The site on this universal stress protein from Desulfuromonadales poses a mixed chemical problem: nonpolar side chains and a strand's polar backbone lie next to loops carrying both positive and negative charges. The binder is a 79-residue miniprotein. All structures and binding outcomes described here are computed, not measured.

Target sequence: MRPFKVLVPIDLSPSSLQILDFALSRERLGGAEFTLLYVVPSGEVETFASLGGGPEEGFSKIRKEALVRLEKEARNRSGGEGAPDIVCRVSAGVPFREICRLAEDESFDLIVLGTHGRTGLPHLLLGSNAERVVQHASCPVLSVTPRVLRGED

Starting binder sequence: ERSYEELLKEIAVFIADLFANKFGLDREAYEKLVKELLDLFKENPDERRIRIREYNPNGKRKIELDLYLPKPFKKKEEQ

Structure prediction before any mutation:
């Protein structure tokens, strides 16, 4: 009766969206619930506060824009028959910590992520955020190699 | 609440569904893949990283997935 709960961290980069598309590309689309999580890094919140724009207003705008983008991506992928259930979340903090916290707090069964984020480090197999998620997660983590997802097919 | 074995089964099905869509597996190949994944998950009970690979026989296109299991999923070997 309980759905299979899958957490997909999204940093709004094209590569993270390719990983999302791969995770949703199952032949059988029912029986799983997907949560998209964007984490606003703490440094970005502090940067907005230091620029004199008011920390609450700057963070609220970033959070709202991220949620709008996530919900748009979810709607684009949930409009057909047998479309997956997609829940959107935005939080603030250290990305790996927020990912692992949510997975534990809401009893996720699986985290799906790529081996690289928005990195300019092309030769790393597992980025530092993903490596820390693997180290600290309370549930299994499935990592996807980015070169498969570049769309060169 | 899912047992460890039930969780591994659900993950195997999840992965097999991805491969079935990506490579167009028929039912027999799909069911064989689920079984092979479950066997792979059980081969190394202390292994924290399980690498899953599929190669296109006609080309270099392949898919690589790593499944990382947290330490609490190590089984007890008691009756």
């Amino acid at each position: 009766m309980r759905p299979f709960k899958v957490l997909v961290p999204i940093d709004l980069s094209p590569s993270s969206l390719q990983i999302l598309d791969f995770a949703l590309s199952r032949e059988r689309l029912g029986g799983a619930e997907f949560t998209l999580l964007y984490v606003v890094p703490s440094g970005e919140v502090e940067t907005f506060a230091s620029l004199g724009g008011g920390p609450e207003e700057g963070f609220s705008k970033i959070r709202k824009e991220a949620l709008v983008r996530l919900e748009k991506e979810a709607r684009n992928r949930s409009g057909g028959e047998g479309a997956p259930d997609i829940v959107c979340r935005v939080s603030a903090g250290v990305p790996f910590r927020e990912i692992c916290r949510l997975a534990e707090d809401e009893s996720f069964d699986l985290i799906v992520l790529g081996t690289h984020g928005r990195t300019g480090l092309p030769h790393l197999l597992l980025g530092s955020n993903a490596e820390r998620v693997v180290q600290h997660a309370s549930c299994p983590v499935l990592s996807v190699t980015p070169r498969v997802l570049r769309g060169e097919d | 609440e899912r047992s460890y074995e039930e969780l591994l089964k659900e993950i195997a099905v999840f992965i097999a569904d991805l491969f079935a869509n990506k490579f167009g597996l028929d039912r027999e190949a799909y069911e064989k893949l689920v079984k092979e994944l479950l066997d792979l998950f059980k081969e190394n009970p202390d292994e924290r990283r399980i690498r899953i690979r599929e190669y296109n026989p006609n080309g270099k296109r392949k898919i690589e997935l790593d499944l990382y299991l947290p330490k609490p999923f190590k089984k007890k070997e008691e009756q």

The binder's first helix lies across target F4, F22, L110 and L142, while its second strand pairs with the backbone of target V141 and S143. Each round makes one or more replacements in the running best, initially the starting binder.

Round 1 changes Y to L at position 30, in the second helix, where the tyrosine only grazes target R28. Predicted binding is unchanged. Leucine grazes the same arginine, suggesting that the ring and hydroxyl add little here.

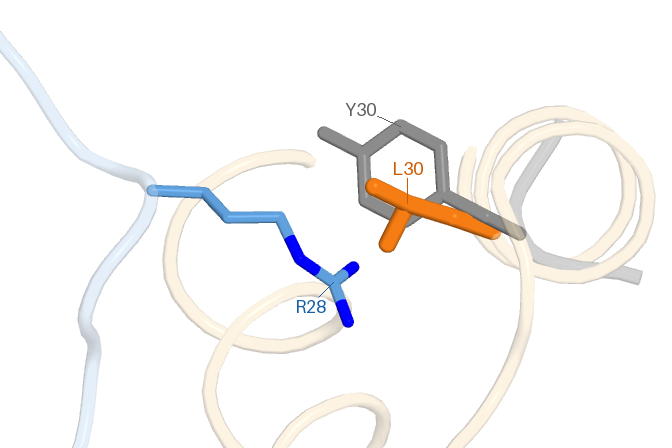
Y to L at position 30 beside target R28, with the old side chain gray, the new one orange and target residues blue. Here and below, any dashes link polar atoms that lie close in one sampled model; the text counts only contacts that most of the models share.

Round 2 changes N to A at position 21, in the first helix. The asparagine hydrogen-bonds to the backbone of target S25 and rests against S25 and E27. The variant scores level with the running best. Alanine touches target R26 instead, and binder K22 gains a hydrogen bond to the backbone of target V148, so the lost bond may be dispensable or offset.

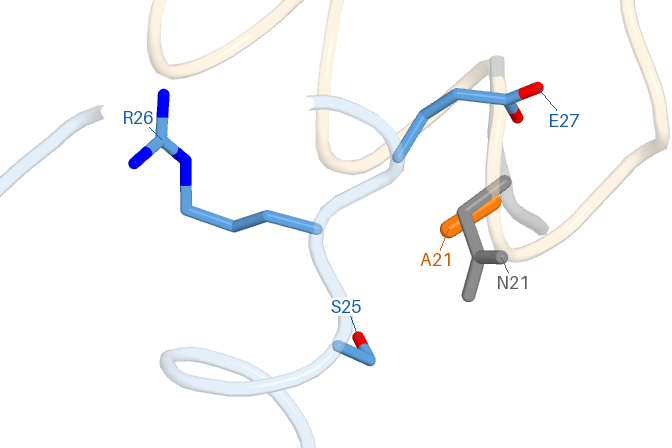
N to A at position 21, with target S25, R26 and E27.

Round 3 changes E to T at position 64, a second-strand residue that brushes target S143, V144, T145 and V148. No change in affinity is expected. T64 forms a backbone hydrogen bond with target T145, and threonine generally suits strands, but binder L65 loses contact with target L142, perhaps cancelling any benefit.

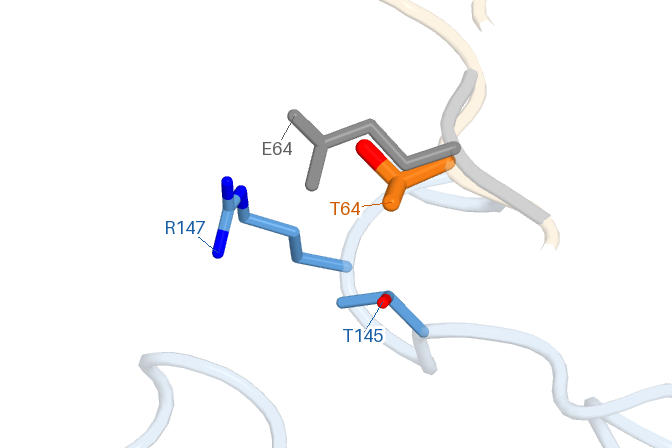
E to T at position 64, with target T145 and R147.

Round 4 changes A to E at position 29, a second-helix residue without lasting target contact. The predicted effect is neutral. Glutamate also finds no partner, and its charge probably faces solvent.

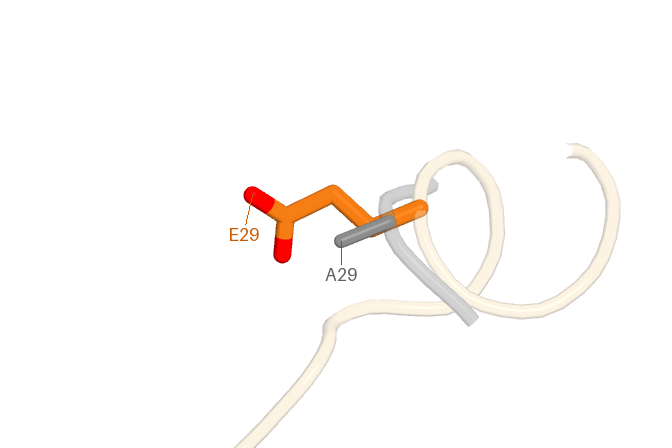
A to E at position 29, with no target residue near enough to be drawn.

Round 5 combines I to V at position 11, L to N at position 25, K to Y at position 62 and L to D at position 69. In the first helix, I11 packs against target F4, L110 and P140. Loop residue L69 also touches P140, strand residue K62 skims target V148, and loop residue L25 has no stable contact. The variant is expected to be a much weaker binder. V11 no longer reaches P140, D69 hardly meets it, and N25 remains unengaged, although Y62 gains contacts with target R147 and L149. Thinner packing around P140 may be responsible, but the replacements cannot be separated.

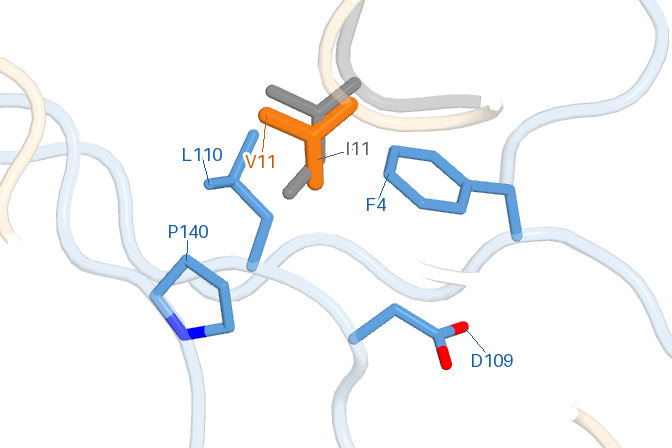
I to V at position 11, with target F4, D109, L110 and P140.

Round 6 combines R to K at position 2, F to Y at position 14, N to S at position 21 and E to T at position 64. Binder R2 forms a salt bridge with target D109, and F14 projects from the first helix among target F4, V6, R26, F34, L110, V112 and L142. N21 bonds to target S25, and E64 is peripheral. Predicted affinity holds steady. K2 keeps the salt bridge, S21 keeps the hydrogen bond and T64 stays peripheral. Y14 gives up V6, V112 and L142 but hydrogen-bonds to the backbone of target A23, plausibly an even trade.

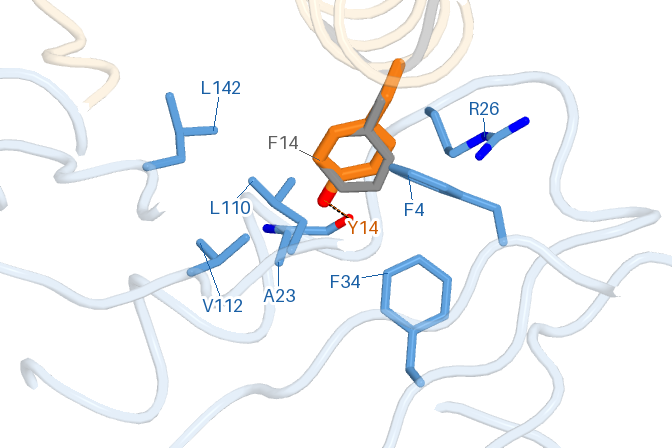
F to Y at position 14, with target F4, A23, R26, F34, L110, V112 and L142.

Round 7 combines R to K at position 2, I to L at position 11, F to D at position 14 and A to K at position 20. The original residues supply, respectively, the salt bridge to target D109, two neighboring contacts with target F4 and L110, and a contact with target E27. This set is predicted to impair binding severely. No reliable bound arrangement emerges, so new contacts cannot be assigned. A carboxylate in the largely nonpolar pocket of binder F14 is the likeliest cause, though it is not tested alone.

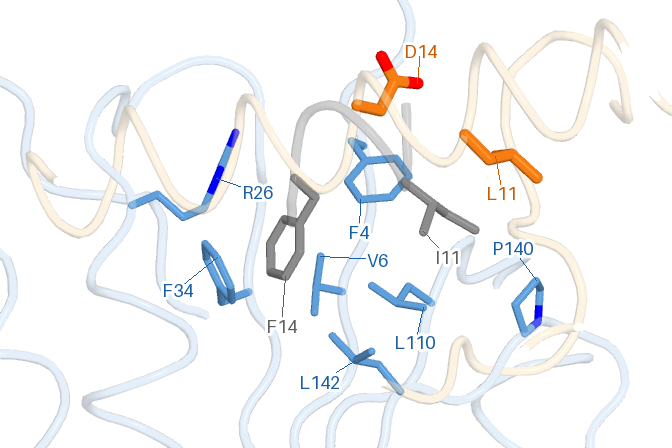
F to D at position 14 and I to L at position 11, laid onto the earlier pose, with target F4, V6, R26, F34, L110, P140 and L142.

Round 8 changes D to N at position 17. This first-helix aspartate forms salt bridges with target R26 and R28 and a backbone hydrogen bond with E27. The variant scores about the same as the running best. Asparagine retains only packing against R26, which suggests that these polar links yield little net benefit, perhaps because water competes for them.

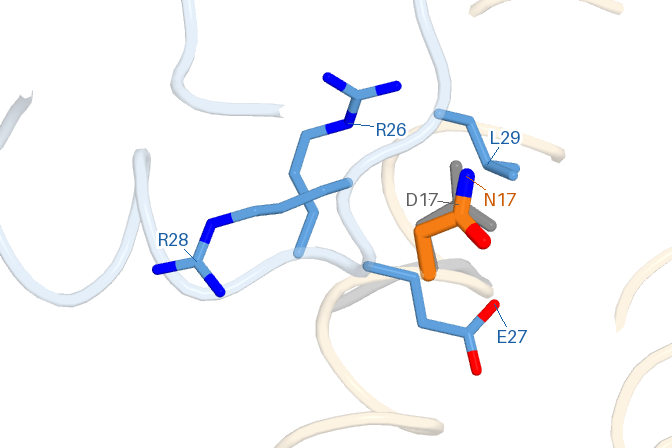
D to N at position 17, with target R26, E27, R28 and L29.

Round 9 changes F to W at position 73, a loop residue resting on target P140. Expected affinity is essentially unaltered. Tryptophan makes no persistent contact, so a ring against the proline seems optional from this position.

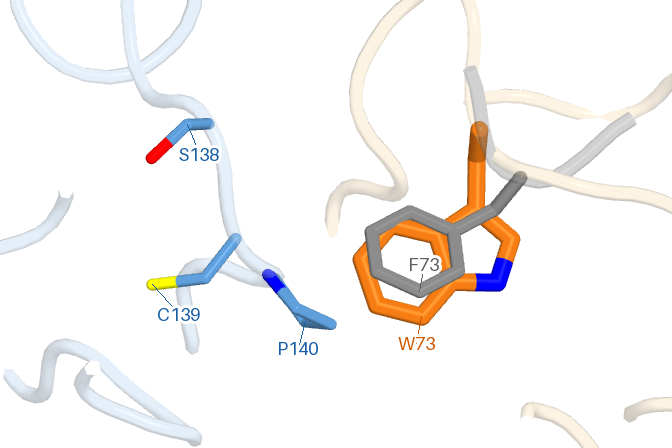
F to W at position 73, with target S138, C139 and P140.

Round 10 changes E to Q at position 10, where the first helix meets target F4. The variant is neither a better nor a poorer predicted binder. Glutamine preserves the contact, which probably depends on the shared methylene groups more than on charge.

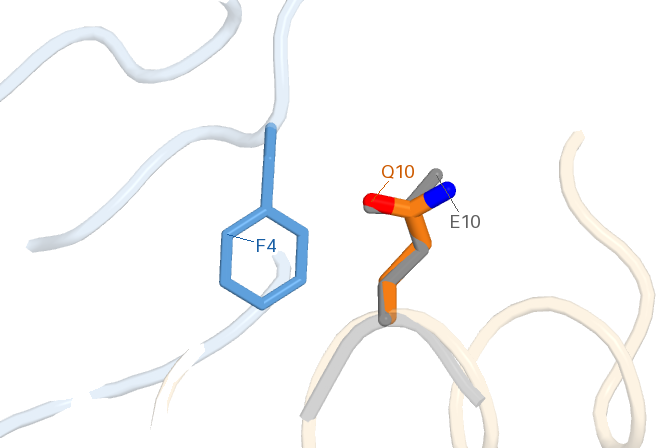
E to Q at position 10, with target F4.

Round 11 combines F to Y at position 14, R to D at position 27, K to S at position 62 and E to T at position 64. F14 fills the pocket by target F4, F34 and L110, second-helix R27 has no steady partner, and K62 and E64 lightly touch the region around target V148. The combination is predicted to improve binding and becomes the running best. Y14 again bonds to the backbone of target A23, and D27 forms a salt bridge with target R28, while binder D17 loses its bridge to target R26. S62 is unengaged and T64 just reaches target T145. Because Y14 and T64 brought no gain in round 6, the charge reversal near R28 is an attractive explanation, but no variant isolates it.

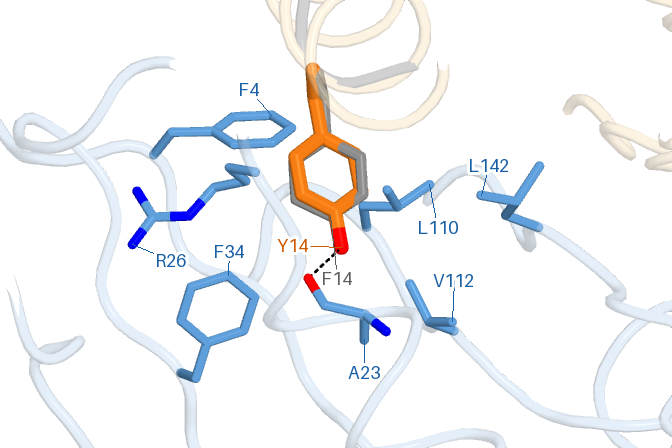
F to Y at position 14, with target F4, A23, R26, F34, L110, V112 and L142.

Round 12 combines E to F at position 10, Y to D at position 14, N to H at position 21 and L in place of K at position 75. E10 touches target F4, Y14 occupies the pocket, N21 bonds to target S25, and loop residue K75 has no regular contact. The variant scores far below the running best. The binder shifts, and D14 pairs with target R26 while abandoning F4, F34 and L110. F10 reaches target F4, V6 and L29, H21 loses the hydrogen bond, and L75 stays free. Both variants containing D14 fare badly, suggesting that a salt bridge cannot substitute for the aromatic ring, though each carries other replacements.

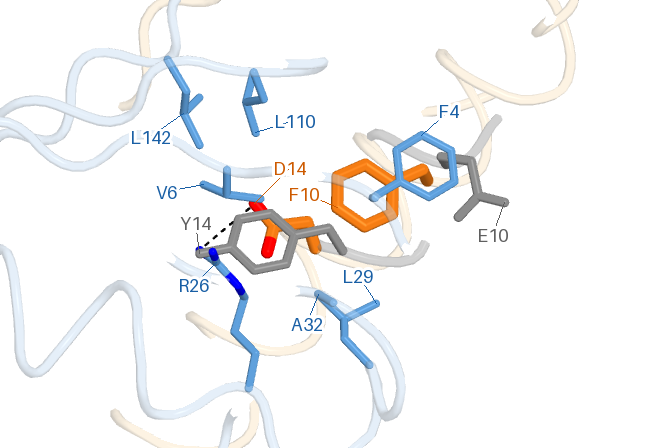
Y to D at position 14 and E to F at position 10, with target F4, V6, R26, L29, A32, L110 and L142.

Round 13 changes L to Q at position 69, where the loop after the second strand touches target P140. The variant is expected to be a stronger binder and is carried forward as the running best. Glutamine has no sustained target contact, binder Y4 now packs against P140, and binder R2 loses some contacts. The contacts do not clearly explain the gain, although a neutral polar residue may let Y4 settle on the proline. The result also cautions against blaming round 5 on the loss of L69 alone.

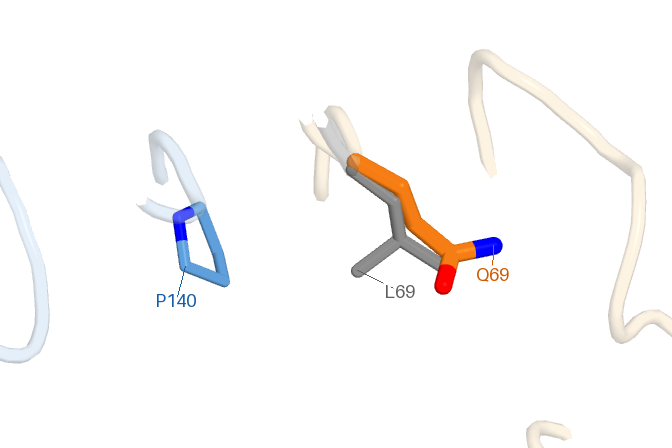
L to Q at position 69, with target P140.

Round 14 changes N to A at position 21 in this new background, where the asparagine still bonds to target S25 and touches E27. Predicted binding stays where it was. Alanine keeps the E27 contact, and binder L18 and A20 gain packing against target A23 and E27, respectively. As in round 2, the hydrogen bond appears expendable.

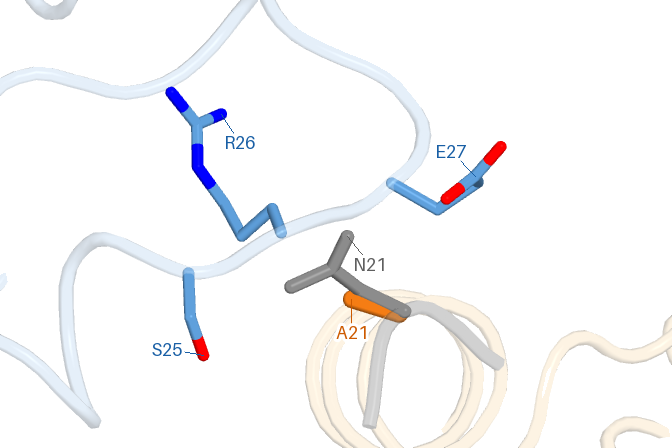
N to A at position 21, with target S25, R26 and E27.

Round 15 changes R to H at position 49, a first-strand residue with no consistent target contact. The replacement is expected to reduce affinity. Histidine packs against target V134 and S143 and hydrogen-bonds to S143, but the binder moves. Binder Y4 and L7 lose target P140, and I11 loses target L110, so the new contacts probably come at the expense of more valuable helix packing.

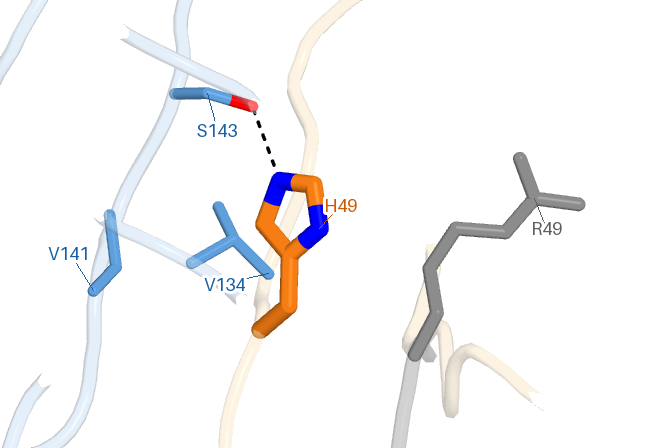
R to H at position 49, with the old binder laid onto the new pose and target V134, V141 and S143 drawn.

Round 16 changes I to T at position 11, which spans target F4, L110 and P140. The variant is a poorer predicted binder. Threonine makes only glancing contact with F4, while binder Y4 leaves target P140 and I63 leaves target F22. A shorter, more polar side chain apparently underfills this nonpolar site, consistent with the reduced reach of valine in round 5.

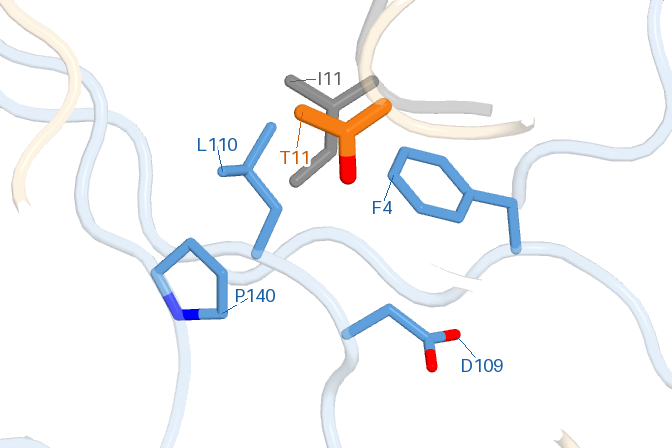
I to T at position 11, with target F4, D109, L110 and P140.

Round 17 changes L to V at position 7, one helical turn earlier, where leucine lies against target D109 and P140. The expected affinity is about the same. Valine keeps both contacts, so a smaller nonpolar residue seems sufficient here.

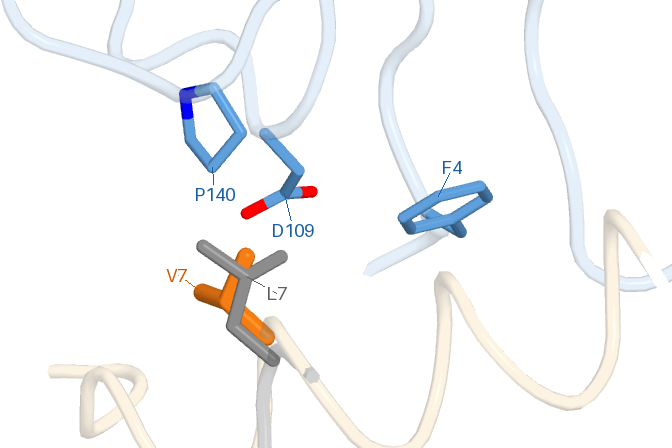
L to V at position 7, with target F4, D109 and P140.

Round 18 combines I to L at position 15, L to W at position 25, Y to E at position 30 and R to L at position 48. First-helix I15 touches target L142, L25 lies near target R28, Y30 now packs against R28, and loop residue R48 hydrogen-bonds to the backbone of target V134. Together they are predicted to impair binding sharply. L15 retains L142 and W25 skims target E27, but L48 loses the hydrogen bond. Binder E30 and D17 both sit near the like charge of target E27, and D17 loses its bridge to R28. Repulsion and lost polar contacts may share the blame.

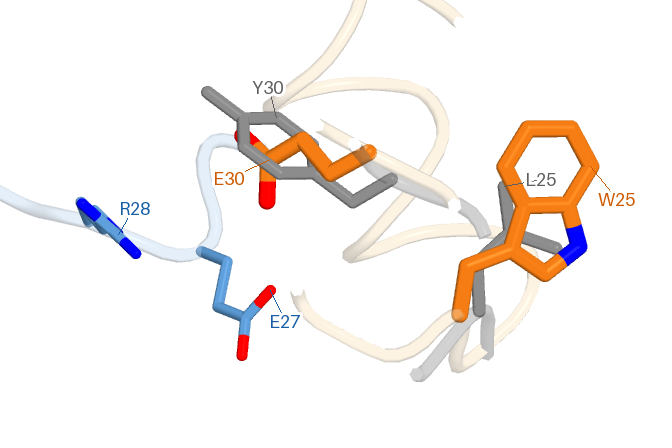
Y to E at position 30 and L to W at position 25, with target E27 and R28.

Round 19 combines A to S at position 20, N to Y at position 21, I to Y at position 63 and D to E at position 66. A20 grazes target R28 and N21 bonds to target S25, while in the second strand I63 touches target F22 and D66 pairs with target S143. The variant is expected to be a weaker binder. S20 brushes target E27, Y21 spreads over S25, R26 and E27 without the hydrogen bond, Y63 adds target V148, and E66 preserves the backbone pairing. Binder L67 loses target L142. Since alanine is tolerated at position 21, added bulk is a likelier cause than the missing bond, but this remains unresolved.

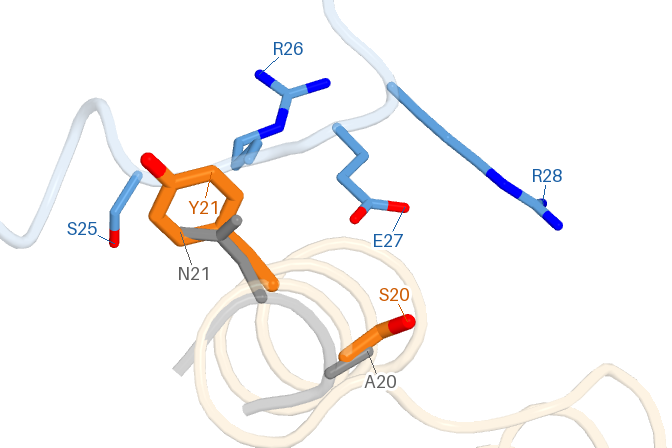
N to Y at position 21 and A to S at position 20, with target S25, R26, E27 and R28.

The best design overall is that of round 13, which carries Y14, D27, S62, T64 and Q69. It is a better predicted binder than the starting design, and its interface is modelled with confidence.

Final binder sequence: ERSYEELLKEIAVYIADLFANKFGLDDEAYEKLVKELLDLFKENPDERRIRIREYNPNGKRSITLDLYQPKPFKKKEEQ

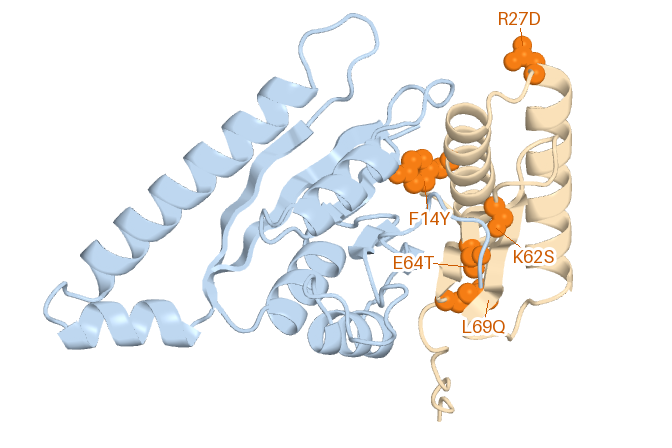
The whole final complex, with the target pale blue, the binder pale orange and side chains that differ from the start as orange spheres.

For this target, the predictions favor a first helix seated on F4, L110 and P140, with isoleucine at binder position 11, an aromatic residue at 14 and leucine or valine at 7. Beside it, binder I15, L18, I63, L65 and L67 cover target F22 and L142, and positions 66 and 68 pair with the target strand through their backbones, although these roles are less directly tested. Glutamine is preferred to leucine at 69, and an acid at 27 facing target R28 belongs to a favored combination. Positions 10, 17, 21, 29, 64 and 73 tolerate the single replacements tried. The predictions argue against a short polar residue at 11 and a replacement at 49 that displaces the helix. Less certainly, because the evidence comes from combinations, they disfavor aspartate at 14, an acid at 30 near target E27, and bulky residues at 21 and 63.